# Nanobody mutations against a nitrite reductase subunit

The target is the nitrite reductase (NAD(P)H) small subunit from Micrococcales, or possibly one domain of it: MSATWIPVCTMADLEVERGRAALIEGEQLALFLLSDGSVRAVSNLDPYSGAHVLSRGIVGSRTLVDGTEAPTISSPLHKQAWDLRTGVVLETQGKDDRSIPVFPVGVDGDRILIRWKETS

The starting nanobody, numbered sequentially rather than by an antibody scheme: QVQLVETGGGLVQPGGSLRLSCTASGFTFKYSVMYWVRQAPGKGLEWLSGIGVYYASKSYARSVKGRFTISRDNAKNTLYLQMNSLQPDDTAVYFCVKVSYDKSTDGLKAYWGQGTQVTVSS

All structures and outcomes here are computed predictions, and none has been checked by experiment.

## The CDR3 loop and CDR1

Q: What does K103Q do in the binder's CDR3?

A: It is predicted to be tolerated, and the starting design remains the baseline. K103 forms a salt bridge with target E91, whereas glutamine only grazes E91, T92 and Q93. That ion pair apparently contributes little here.

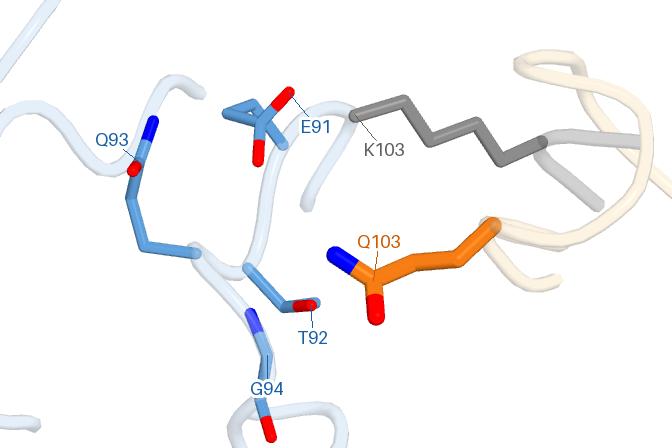
K103Q, with the old side chain in gray, the new one in orange, and target E91, T92 and Q93 in blue. Each close-up shows one of several predicted models, with close polar atoms joined by dashes; the text follows the consensus of the predictions, so the two can differ.

Q: How does L108W, further along CDR3, fare?

A: The modelled interface improves, and this candidate becomes the baseline. Leucine scarcely reaches target V88, while tryptophan rests against L64, V88 and L90. Binder K103 also gains packing against target E91. The larger ring probably covers a hydrophobic patch that leucine cannot span.

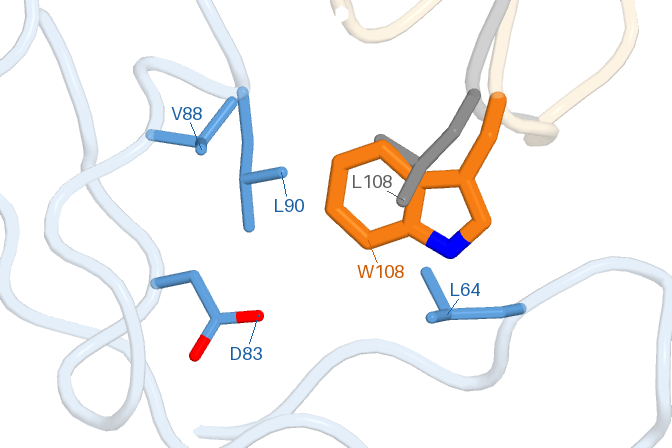
L108W beside target L64, V88 and L90.

Q: What happens when Y31W in CDR1 is combined with G107K in CDR3?

A: The predicted effect is negative, so neither is kept. W31 retains tyrosine's packing against target P47 and R98 and its backbone hydrogen bond with S99. K107 touches target V65 more fully than glycine does, but binder D106 loses its backbone hydrogen bond to V65. That loss may matter, although neither mutation can be blamed individually.

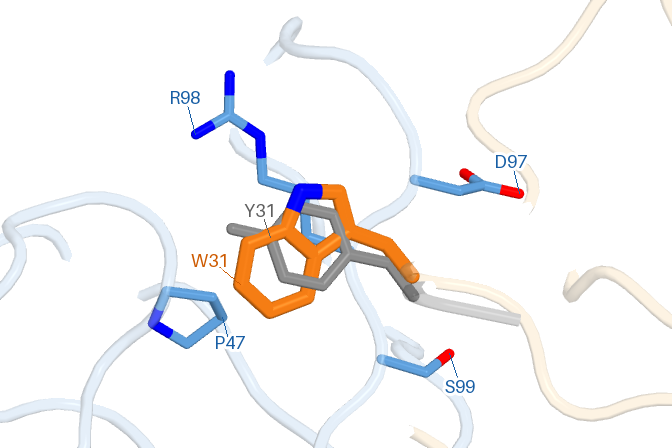
Y31W beside target P47, R98 and S99.

Q: What follows from the CDR3 charge reversal D106K?

A: It is predicted to be highly advantageous and joins the baseline. Both residues make the same backbone hydrogen bond with target V65, so the contacts do not explain the gain. A positive charge may better suit a target surface bearing the acidic D66 and E91.

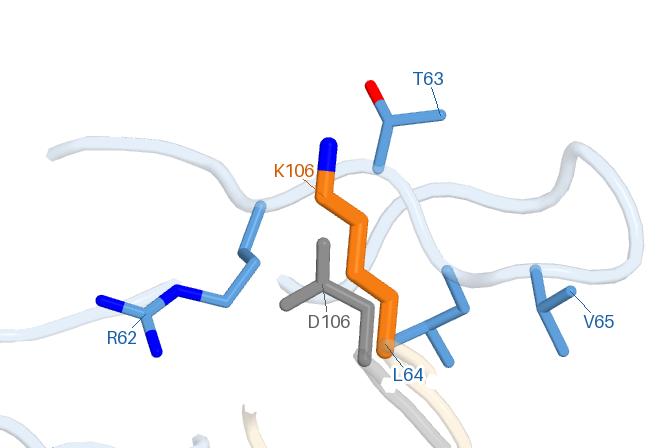
D106K beside target R62, T63, L64 and V65.

Q: How does the design respond to W108A?

A: The modelled interface deteriorates sharply, and tryptophan stays. Alanine has no lasting contact with the target, giving up L64, V88 and L90. This supports the idea that the patch needs a large side chain.

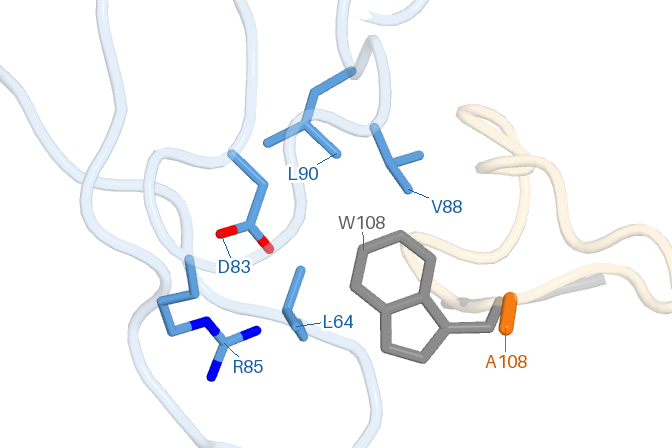
W108A with target L64, V88 and L90.

Q: What about W108K at the same position?

A: This mutation is predicted to be damaging and is dropped. Despite its length, lysine also fails to hold target L64, V88 and L90. A flexible, charged chain seems a poor substitute for a broad aromatic face.

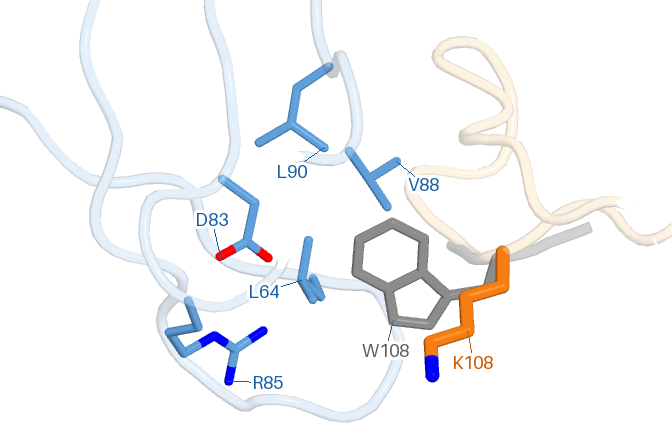
W108K with target L64, D83, V88 and L90.

## CDR2 and the CDR3 aromatics

Q: What is the effect of Y55P in CDR2?

A: The predicted effect is neutral, leaving the baseline unchanged. Neither residue touches the target steadily in this comparison. Neighbouring binder Y54 gains packing against target F103 and P104 and a hydrogen bond to the K117 backbone, without any net benefit.

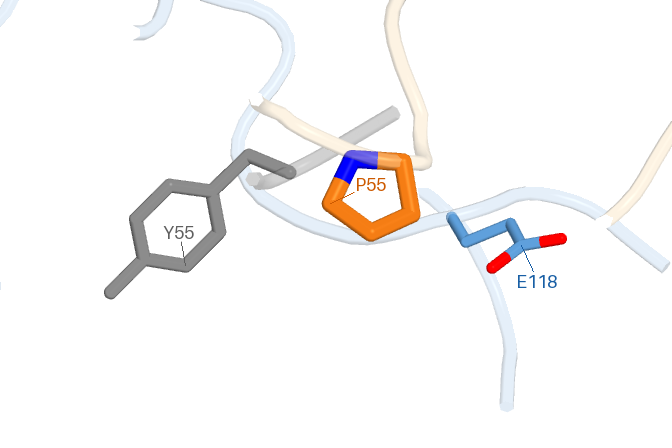
Y55P near target E118, with the old binder laid onto the new pose.

Q: How does a candidate with both V53D in CDR2 and W108A fare?

A: The pair is predicted to be severely damaging and is discarded. In the baseline, V53 lies against target S99, I100 and P101, and W108 covers target L64, V88 and L90. The candidate cannot be placed reliably on the target. Aspartate may suit valine's site poorly, but W108A is already very costly alone, so the share due to V53D is unknown.

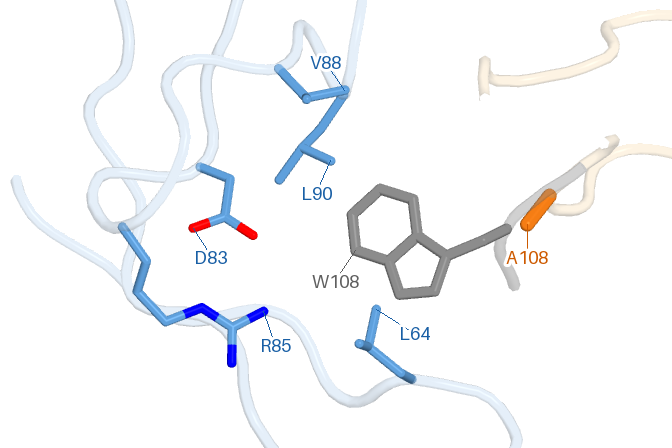
W108A near target L64, V88 and L90, with the candidate laid onto the earlier design's pose.

Q: What does Y101R do in CDR3?

A: Its predicted effect is strongly negative, and tyrosine is retained. Y101 sits against target R62, L64 and L90, whereas the arginine candidate has no dependable binding geometry. A positive charge plausibly fits badly beside leucines and another arginine.

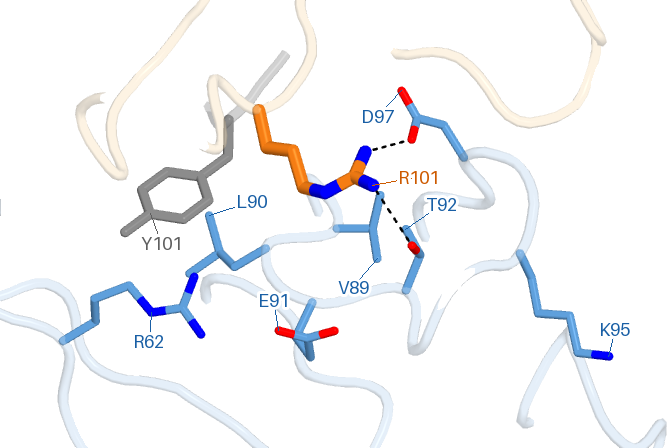
Y101R with target R62, L90 and E91.

Q: What comes of S57G in CDR2?

A: It is predicted to be tolerated but is not carried forward. Serine and glycine both merely brush target V102 and P104, suggesting that there is little to lose. Binder K58 gains a hydrogen bond to the backbone of target T119, with no overall advantage.

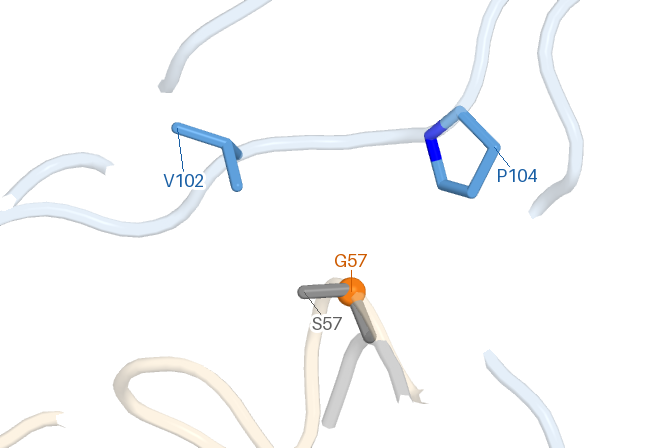
S57G beside target V102 and P104.

Q: What comes of S57N at that same site?

A: The predicted effect is positive, and N57 enters the baseline. Asparagine turns serine's glancing contacts into a hydrogen bond to the target's V102 backbone and packing against P104. Binder Y54 also settles against target V102, F103 and P104. The amide probably supplies reach that serine and glycine lack.

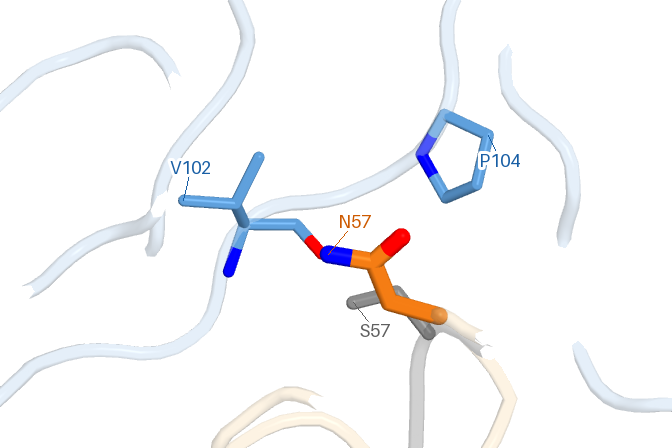
S57N beside target V102 and P104.

## CDR1 and the far end of CDR3

Q: How does Y31A in CDR1 affect the design?

A: The modelled interface deteriorates greatly, so Y31 stays. Alanine keeps the contact with target R98 and the backbone hydrogen bond with S99, but loses P47. The binder also shifts, and its K103 and K106 lose packing against target E91 and V65, respectively. The ring may therefore help position the whole nanobody.

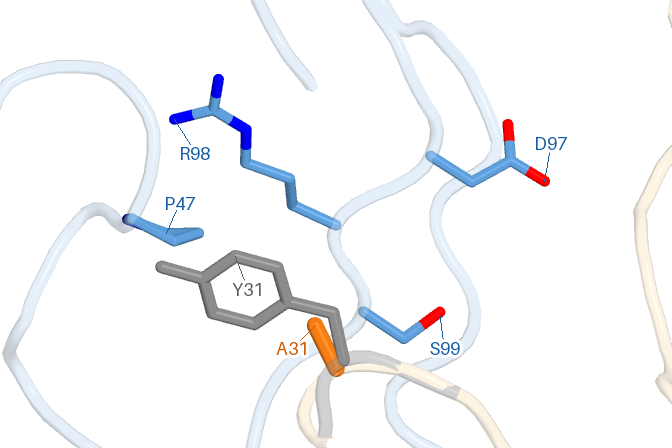
Y31A with target P47, R98 and S99.

Q: What happens with G107W and A110Y together in CDR3?

A: The combination is predicted to be advantageous, and both mutations pass into the baseline. Where glycine only skims target V65, tryptophan lies across L64, V65 and D66. Binder position 110 makes no persistent target contact before or after. The added packing makes W107 the likelier contributor, but no candidate separates the two.

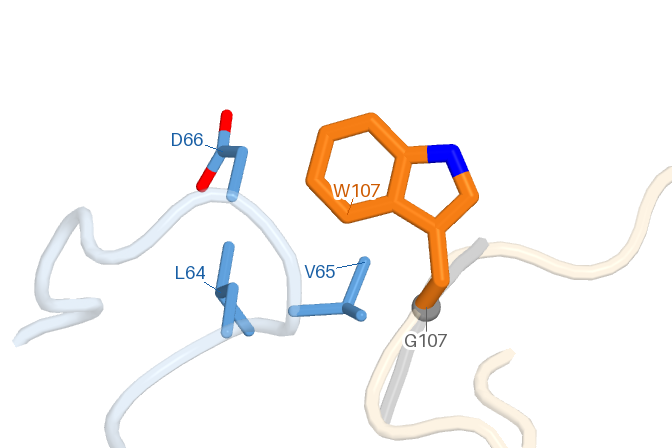
G107W beside target L64, V65 and D66.

Q: What is the result of Y31D?

A: The predicted effect is strongly negative, and the mutation is rejected. Tyrosine engages target P47, R98 and S99, but with aspartate the binder's placement is too uncertain to assign contacts. As with alanine, losing the ring is a likely cause, and the target's nearby D97 may also repel the new charge.

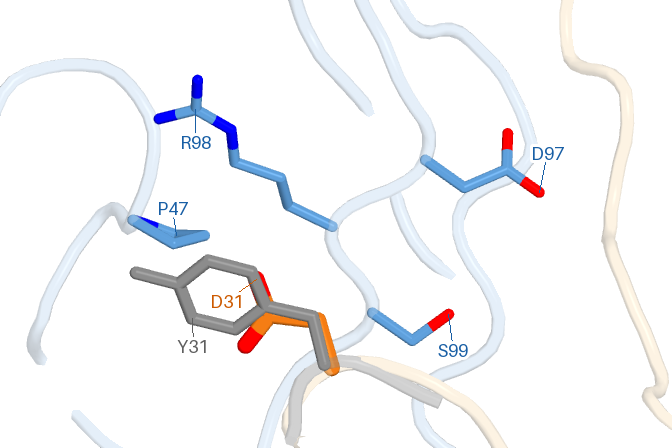
Y31D near target P47, D97, R98 and S99, with the candidate laid onto the earlier design's pose.

Q: How does V33N, also in CDR1, turn out?

A: It is predicted to be damaging, so valine remains. Asparagine trades packing against target V88 for a hydrogen bond to the T86 backbone. Binder Y54 also loses contact with target P104, and binder Y55 its hydrogen bond to the target's E118 backbone. The new polar contact apparently cannot repay these losses.

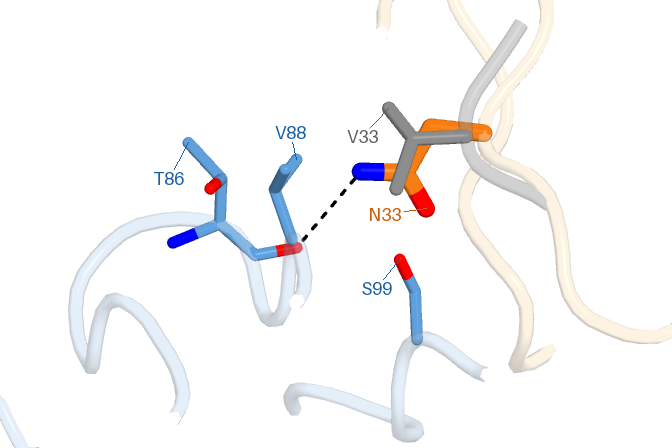
V33N with target T86, V88 and S99.

## Side chains in CDR2 and CDR3

Q: What does A56D do in CDR2?

A: The modelled interface holds roughly level, and the baseline keeps alanine. Packing against target E118 gives way to a salt bridge with R115. The cost of placing one acid near another may offset the new attraction.

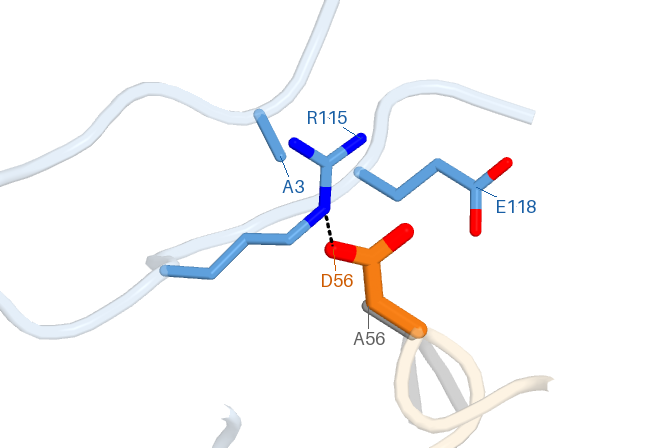
A56D with target R115 and E118.

Q: What is the effect of Y101I in CDR3?

A: It is predicted to be very damaging and is not adopted. Isoleucine keeps contact with target L90 but loses L64. Binder K103 loses its packing and salt bridge with target E91, which gains a bridge to binder K106, and binder N57 no longer rests against target P104. Together with Y101R, this suggests that tyrosine's ring offers something that neither length nor hydrophobicity alone replaces.

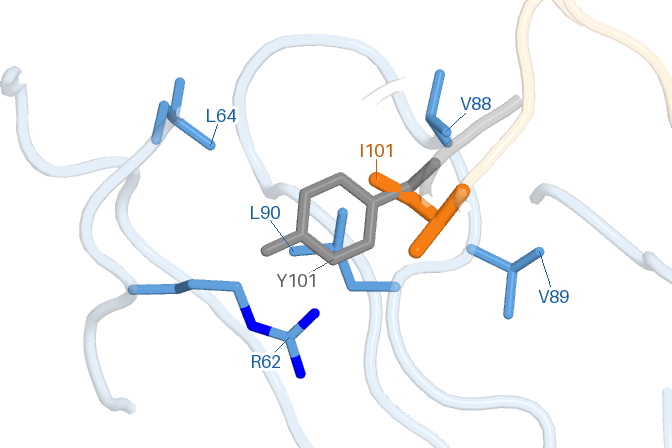
Y101I with target R62, L64 and L90.

## What this target wants from a binder

The best design carries S57N, D106K, G107W, L108W and A110Y. Its interface is modelled with confidence and is predicted to be far better than that of the start.

Its sequence: QVQLVETGGGLVQPGGSLRLSCTASGFTFKYSVMYWVRQAPGKGLEWLSGIGVYYANKSYARSVKGRFTISRDNAKNTLYLQMNSLQPDDTAVYFCVKVSYDKSTKWWKYYWGQGTQVTVSS

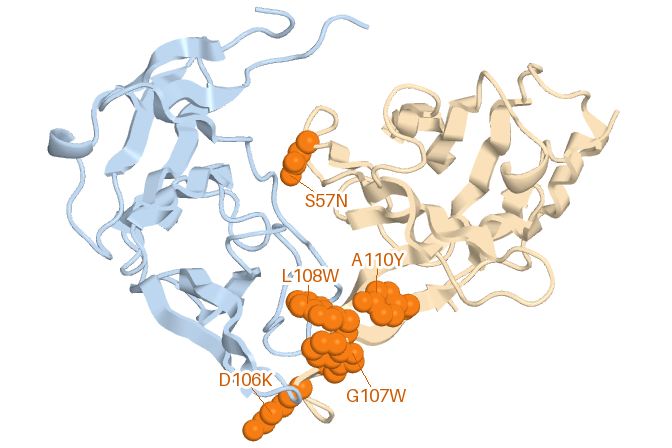
The whole final complex, with the target in pale blue, the binder in pale orange and side chains that differ from the start as orange spheres.

The predictions favor large aromatics over the target's L64, V88 and L90 patch, supplied by binder Y101 and W108, with nonpolar V33 alongside. They also favor binder Y31 against target P47 and R98, asparagine at 57 to reach the target's V102 backbone, and lysine over aspartate at 106, where the backbone pairs with target V65. Binder W107 is supported only in combination with Y110.

Binder V53 against target S99 to P101, and binder K98 and S100 at target D97, appear in both the starting and best designs, but their individual importance is untested. Binder positions 55, 56 and 103 accept the substitutions tried.

The predictions argue against small or charged replacements at binder positions 31 and 108, arginine or isoleucine at 101, and asparagine at 33. Overall, they favor preserving and extending nonpolar packing, and a new hydrogen bond or salt bridge does not by itself ensure a better design.